# Mutating a minibinder against an HTH arsR-type domain-containing protein

The target is a bacterial HTH arsR-type domain-containing protein.

Target sequence: MENEQVQIEEKIDYSSADQERDIETASRSLKAMSHPLRLMILCKLGEGEFSVQDIVDNVGTSQSNISQHLAILRDKGILSARKDANKVFYKVSDFKTLKLIDMMREVFCSKHN

Starting binder: SEEEVERRFAELEKEFPRMSRLELARTILRLFNYGIKVAGNPRLYRATKRAILKAMERLAQVD

Co-folded model of the target and the binder:
């Protein structure tokens, strides 16, 4: 009776020591993403770079509310901001965070649901 | 079977309140991978999304 083990295994790309540090980083990022509005923002952003107004137009609610959540995500290191003329643009800050967001988008932002 | 997977998810969800931040994060990442794997099965996909949402909700509460 050697059926597959009922464990949801994740493929780990790093060594043991790096794995634990990466999990700690991921846990903080996931915690910051654990808000409905912040999830919607991340679905919009993906690999792209968008102004605050672009995000507001897509996600809804007030600009003030969106800016507050963008600031939270930036302060946690999930997003980076760039100024261009009169606009501020946001994007996902690094590759490891982007990979986590891509997994989240495939599950939550997919047209499958 | 789909019923057995759902039953195991229900058992797993009962453990979320006792999990540390790191345990929750590892569980969520495993569930994301599983959700991608079963995206073609609507019943399992929905069950997996529900488990992820519950785990993320709990993670938001943990300091």
């Amino acid at each position: 009776m050697e059926n597959e083990q009922v464990q949801i295994e994740e493929k780990i790309d790093y060594s043991s020591a790096d794995q634990e540090r990466d999990i700690e980083t991921a846990s903080r990022s996931l915690k910051a993403m654990s808000h409905p509005l912040r999830l919607m923002i991340l679905c919009k952003l993906g690999e792209g770079e968008f102004s605050v107004q672009d995000i507001v137009d897509n996600v809804g609610t007030s600009q003030s509310n969106i800016s507050q959540h963008l600031a939270i995500l930036r302060d946690k290191g999930i997003l980076s901001a760039r100024k261009d003329a009169n606009k501020v643009f946001y994007k996902v800050s690094d590759f490891k965070t982007l990979k986590l967001i891509d997994m989240m988008r495939e599950v939550f932002c997919s047209k499958h649901n | 079977s789909e019923e057995e997977v759902e039953r195991r998810f229900a058992e797993l969800e009962k453990e979320f309140p006792r999990m540390s931040r790191l345990e929750l994060a590892r569980t969520i990442l495993r569930l994301f991978n599983y959700g991608i794997k079963v995206a073609g099965n609507p019943r399992l996909y929905r069950a997996t999304k529900r488990a992820i949402l519950k785990a993320m909700e709990r993670l938001a509460q943990v300091d």

Every structure and outcome below comes from computational prediction, not from an experiment.

## 1. Arg21→Lys/Ile52→Val

In the starting binder, our first parent, Arg21 on helix 2 forms a salt bridge with target Glu24 and a hydrogen bond with target Ser27. Ile52 on helix 3 rests against target Phe108. On this prediction, Arg21→Lys/Ile52→Val would make binding much weaker. No reliable complex emerges, so we cannot tell which shortened side chain matters.

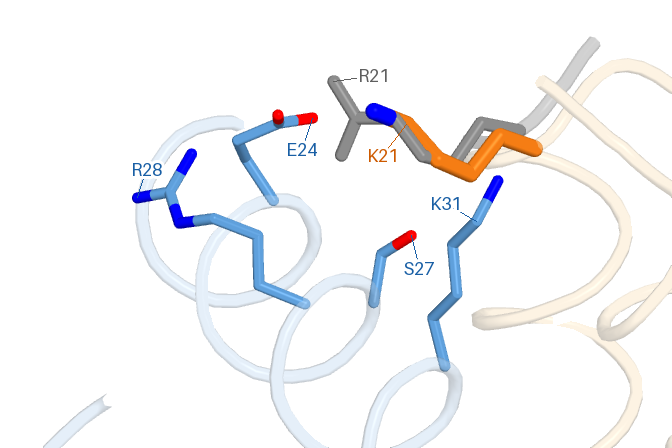
Arg21→Lys, with the old side chain gray, the new one orange, and target Glu24, Ser27, Arg28 and Lys31 blue. Here and below, any dashes link polar atoms that lie close in one sampled model; the text counts only contacts that most of the models share.

## 2. Leu22→Trp/Leu29→Phe

On helix 2, Leu22 touches target Ile23 and Glu24, and Leu29 meets target Leu30. Introduced together, the mutations severely compromise predicted affinity. The binder cannot be placed confidently, perhaps because an aromatic ring is too bulky at one or both sites.

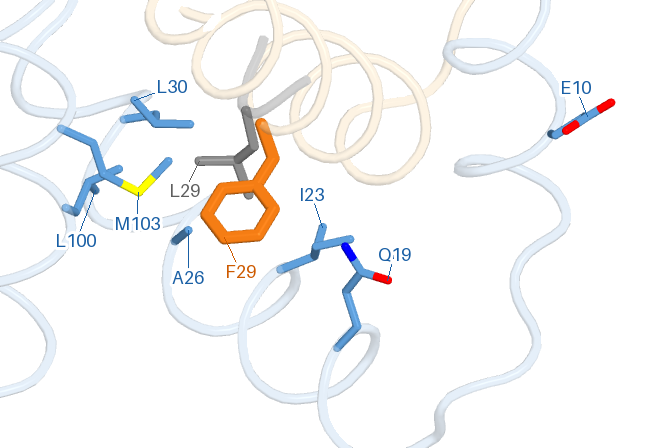
Leu29→Phe with target residues including Ile23, Ala26 and Leu30.

## 3. Met56→His

Met56 on helix 3 nestles against target Met33, Ser34 and Phe108, with a backbone hydrogen bond to that serine. Met56→His is predicted to be highly detrimental to binding. No dependable pose remains, suggesting that a rigid, polar ring cannot replace flexible methionine in this largely nonpolar patch.

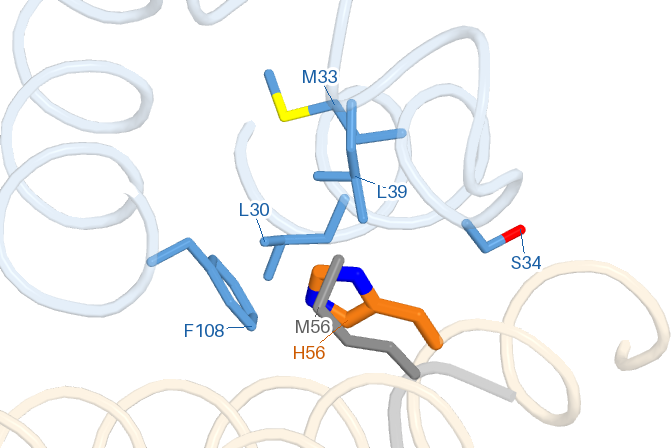
Met56→His with target Leu30, Met33, Ser34, Leu39 and Phe108.

## 4. Ile28→Val/Tyr45→Arg

Ile28 on helix 2 contacts target Leu30. Tyr45 on helix 3 hydrogen-bonds to the backbone of target Glu106 and Val107 and leans on target Val107 and Asn113. As modelled, the pair would make binding much stronger, and this mutant becomes the parent.

Val28 still touches target Leu30, now joined by binder Phe32. Arg45 hydrogen-bonds to target Ser110 and the Val107 backbone. Arginine's reach may help, but neither mutation is tested alone.

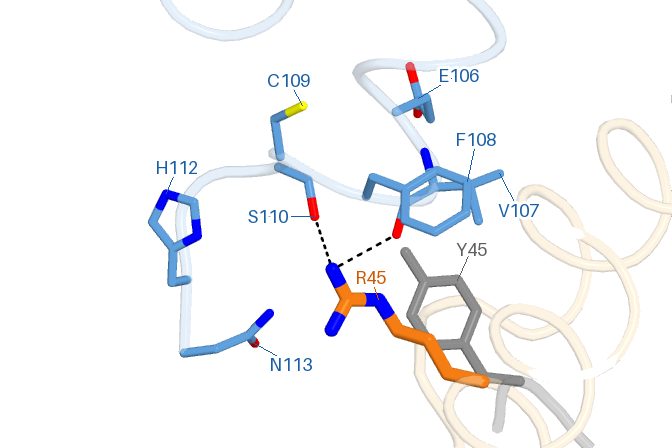
Tyr45→Arg with target residues including Glu106, Val107, Ser110 and Asn113.

## 5. Ala25→Arg/Ala60→Val

Ala25 on helix 2 sits against target Ser27, and Ala60 on helix 3 makes a backbone hydrogen bond to target Lys31. With both mutations, computed affinity falls sharply. The complex becomes uncertain, and either larger side chain might be crowding a close approach.

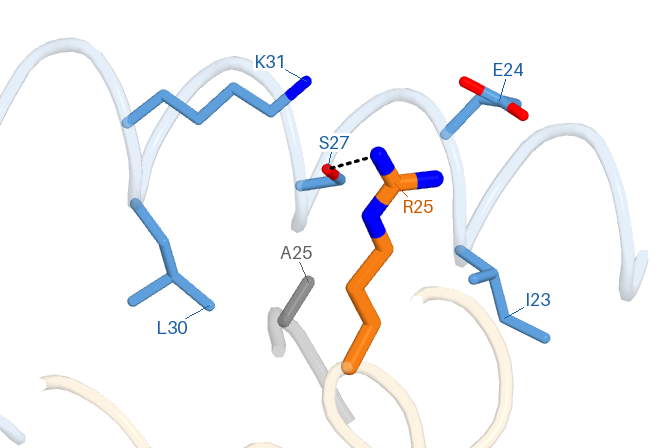
Ala25→Arg with target residues including Glu24, Ser27 and Leu30.

## 6. Arg26→Asp/Leu29→Phe

On helix 2, Arg26 touches target Ile23, and Leu29 touches target Leu30. The pair is predicted to be very harmful to binding, and no trustworthy pose results. Leu29→Phe also appears in mutant 2, which makes it a suspect, although the charge reversal could contribute.

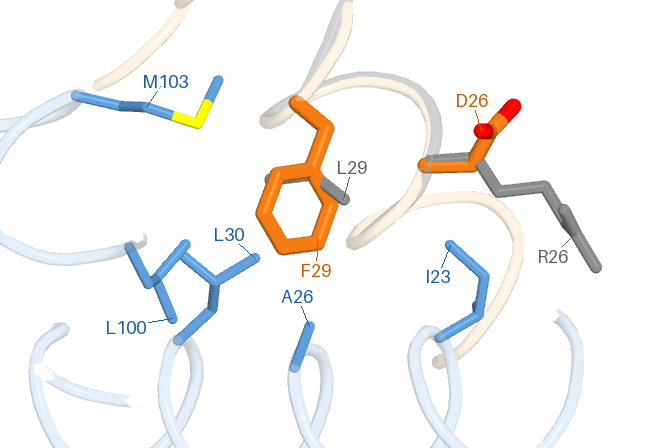
Arg26→Asp/Leu29→Phe laid onto the parent's pose, with target residues including Ile23, Ala26 and Leu30.

## 7. Lys49→Gly

Lys49 on helix 3 lies against target Phe108 in the current parent. On this prediction, Lys49→Gly would make binding stronger, and it is carried forward.

Gly49 only grazes target Met103, Met104 and Val107, but the binder shifts. Its Phe32 leaves target Leu30, Met104 and Phe108 for target Lys96, Lys99 and Leu100. Glycine usually destabilizes a helix, yet here removing the side chain probably lets the binder settle more favorably.

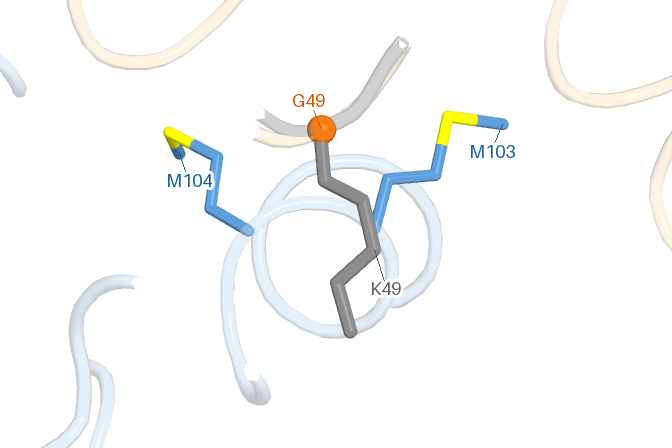
Lys49→Gly near target Met103 and Met104, with the old binder laid onto the new pose.

## 8. Leu59→Phe

Leu59 on helix 3 contacts target Leu30 and Lys31, with a backbone hydrogen bond to the latter. Introduced into the binder, Leu59→Phe gives a greatly reduced predicted affinity.

Phe59 keeps both neighbors and adds target Ser34, and some packing appears elsewhere. However, the backbone bond disappears, as does the salt bridge from binder Arg21 to target Glu24. The larger ring may gain packing at the expense of polar geometry.

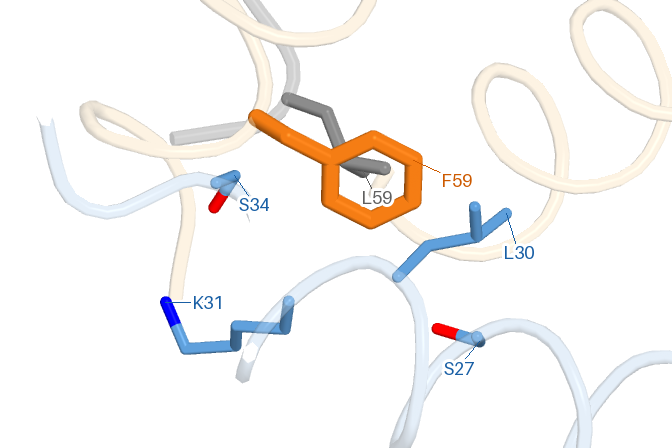
Leu59→Phe with target Ser27, Leu30, Lys31 and Ser34.

## 9. Phe32→Tyr

Phe32 on helix 2 lies across target Lys96, Lys99, Leu100 and Met103. Phe32→Tyr is predicted to be roughly neutral for binding, and the parent keeps phenylalanine. Tyrosine touches the same residues, so the shared ring probably does the work.

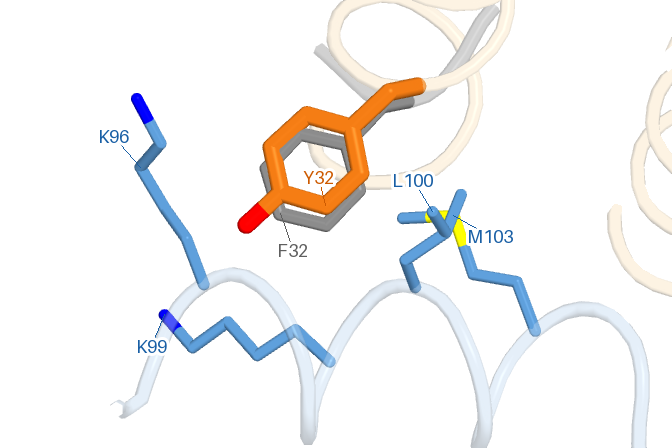
Phe32→Tyr with target Lys96, Lys99, Leu100 and Met103.

## 10. Ala60→Met

Binder Ala60 now makes backbone hydrogen bonds to target Lys31 and Ser34 and rests on that serine. As modelled, Ala60→Met would make binding far weaker. Met60 still touches the serine but loses the bond to it, and the pose shifts, bringing binder Met56 against target Met104. The long side chain may displace this end of the helix.

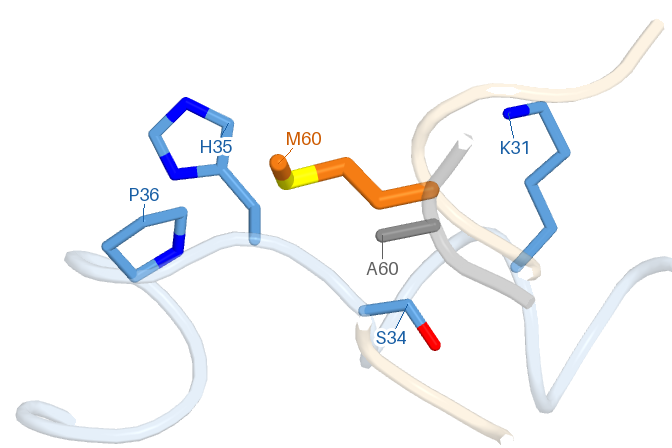
Ala60→Met with target Lys31, Ser34, His35 and Pro36.

## 11. Arg45→Tyr/Ala60→Asp

In the parent, Arg45 forms a salt bridge with target Glu106, while Ala60 bonds to target Lys31 and Ser34. Together, the mutations improve predicted affinity, and both are carried forward.

Tyr45 hydrogen-bonds to target Asp102 and lies on target Met103, different partners from those it had at the start. Asp60 preserves both backbone bonds, and its charge may suit the nearby target Lys31. Credit cannot be divided, but notice that a restored residue can do a new job once the pose has moved.

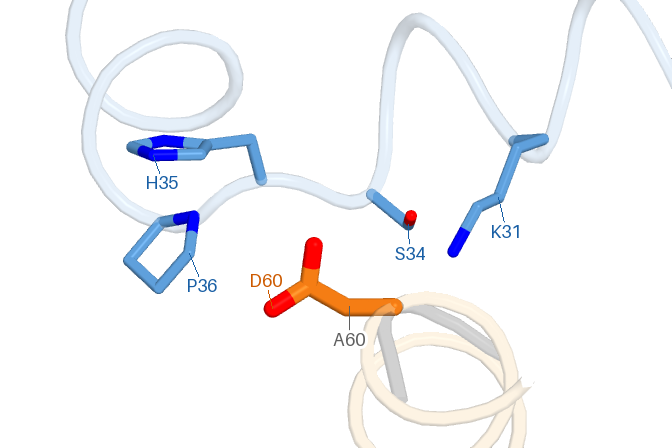
Ala60→Asp with target Lys31, Ser34, His35 and Pro36.

## 12. Gly49→Gln

Binder Gly49 only brushes target Met103, Met104 and Val107. Applied to this parent, Gly49→Gln is predicted to be strongly detrimental to binding.

Gln49 hydrogen-bonds to the backbone of target Val107 and touches target Phe108, but the binder moves. Its Phe32 trades target Lys99 for Met104, Val107 and Phe108, and its Tyr45 loses target Asp102 and Met103. This partly reverses the changes in mutant 7, supporting the idea that empty space is useful here.

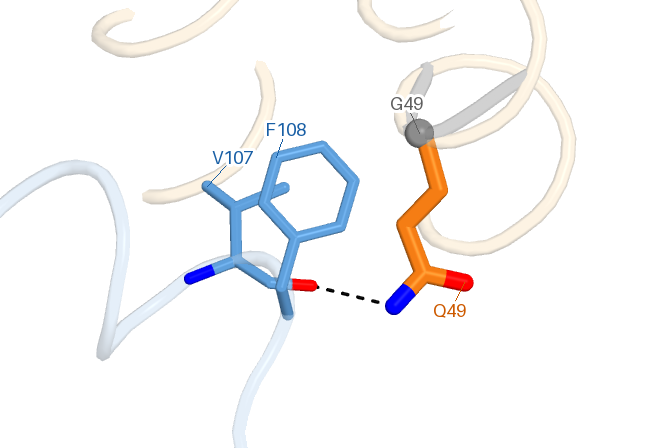
Gly49→Gln near target Val107 and Phe108, with the old binder laid onto the new pose.

## 13. Phe32→Asp/Gln61→Glu

Binder Phe32 covers target Lys96, Lys99, Leu100 and Met103, whereas Gln61 on helix 3 scarcely reaches target Lys31. On this prediction, the pair would make binding much weaker. No credible complex forms. Losing the ring is the likelier cause, even with lysines nearby to attract aspartate, but it is not isolated.

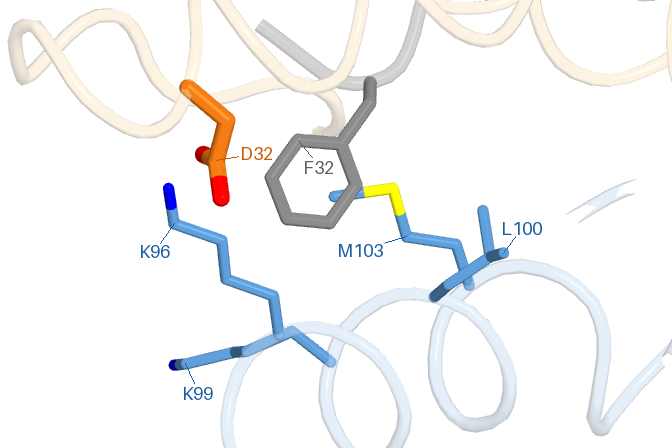
Phe32→Asp laid onto the parent's pose, with target Lys96, Lys99, Leu100 and Met103.

## 14. Leu53→Val/Leu59→Asn

On helix 3, Leu53 fits against target Met104, Val107 and Phe108, and Leu59 against target Leu30 and Lys31. Introduced together, the mutations badly compromise computed affinity. The binder's placement is unresolved. Both remove nonpolar surface, so either could be responsible.

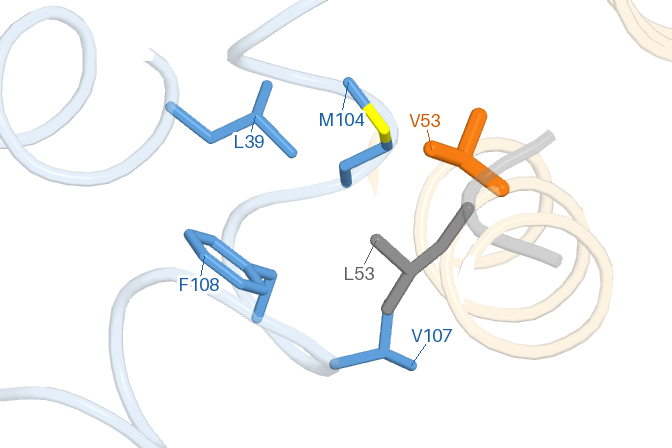
Leu53→Val laid onto the parent's pose, with target Leu39, Met104, Val107 and Phe108.

## 15. Ala25→Val/Tyr45→Lys

Binder Ala25 touches target Ser27, and binder Tyr45 engages target Asp102 and Met103. The pair is predicted to be detrimental to binding.

Val25 adds target Ala26 and Leu30, while Lys45 forms a salt bridge with target Asp102 but leaves Met103. Elsewhere, some packing is gained, but binder Leu22 loses target Glu24. Crowding by valine or loss of the ring might outweigh the gains; the contacts do not settle it.

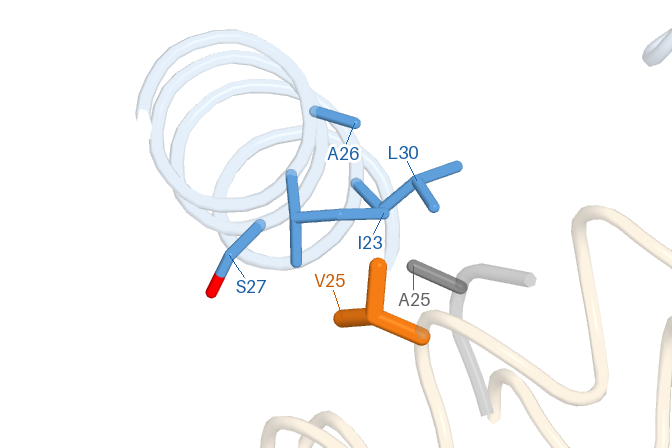
Ala25→Val with target Ile23, Ala26, Ser27 and Leu30.

## 16. Leu29→Ser/Gly49→Gln

Binder Leu29 now only skims target Ile23 and Ala26, as binder Gly49 does target Met103, Met104 and Val107. As modelled, the pair would make binding far weaker, and no reliable pose is found. Gly49→Gln is already damaging alone, so we learn little about serine.

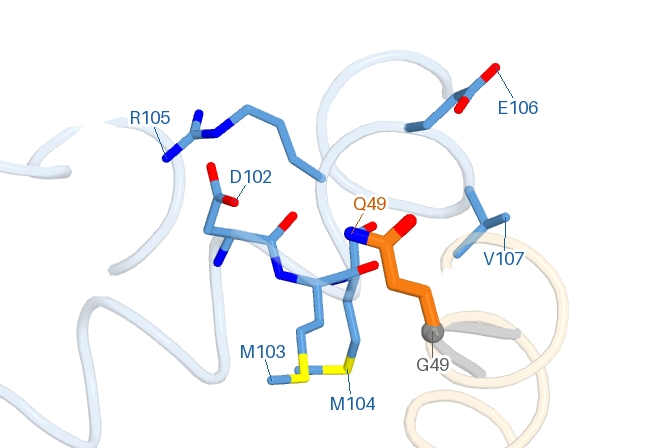
Gly49→Gln laid onto the parent's pose, with target residues Asp102 through Val107.

## 17. Leu59→Ala

Binder Leu59 still lies against target Leu30 and Lys31, backbone-bonded to the lysine. Leu59→Ala gives a much lower predicted affinity, with no convincing complex. Alanine is probably too small to fill this site, just as phenylalanine seems too large.

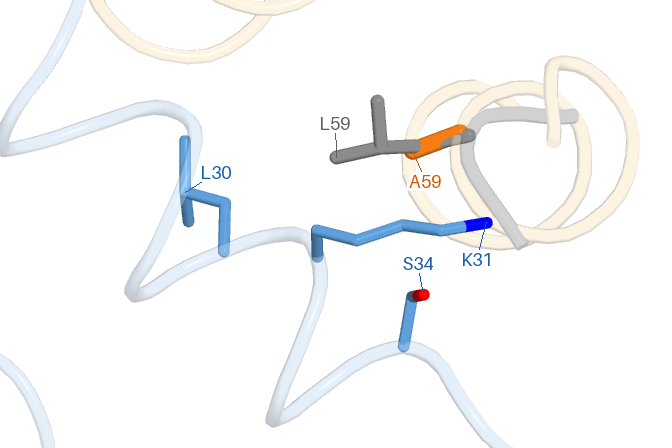
Leu59→Ala laid onto the parent's pose, with target Leu30, Lys31 and Ser34.

## What this target wants from a binder

The best design is mutant 11, which has a confidently modelled interface and is predicted to bind far better than the start. It carries Ile28→Val/Lys49→Gly/Ala60→Asp, with position 45 back to tyrosine.

Final binder: SEEEVERRFAELEKEFPRMSRLELARTVLRLFNYGIKVAGNPRLYRATGRAILKAMERLDQVD

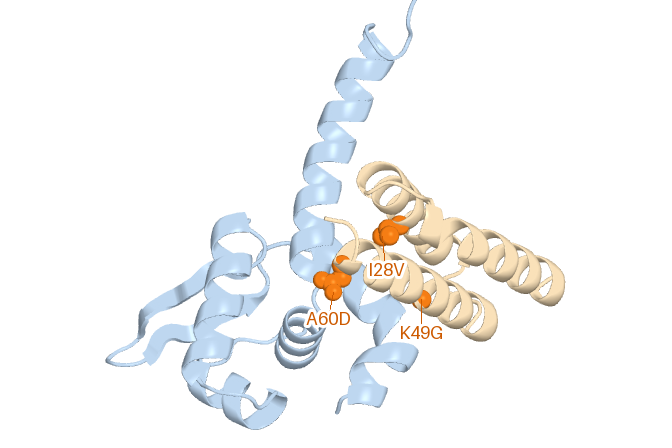
The final complex, with the target pale blue, the binder pale orange and side chains that differ from the start as orange spheres.

The predictions favor a nonpolar face on binder helices 2 and 3. It has an aromatic ring at 32 against target Leu100 and Met103, methionine at 56 against target Leu30, Met33 and Ser34, and leucine at 59 against target Leu30 and Lys31. Binder Val28, Ile52 and Leu53 complete this face, though none is tested alone.

At the edges, the favored design has hydrogen bonds from Arg21 to target Ser27 and from Tyr45 to target Asp102, plus a salt bridge from Arg46 to target Glu106. Aspartate or alanine at binder position 60 preserves the backbone bonds to target Lys31 and Ser34.

The predictions also favor leaving room on the binder, with glycine at 49 and, less certainly, alanine at 25. They disfavor long side chains at 49, histidine at 56, a much larger or smaller residue at 59, methionine at 60, and possibly phenylalanine at 29 and aspartate at 32.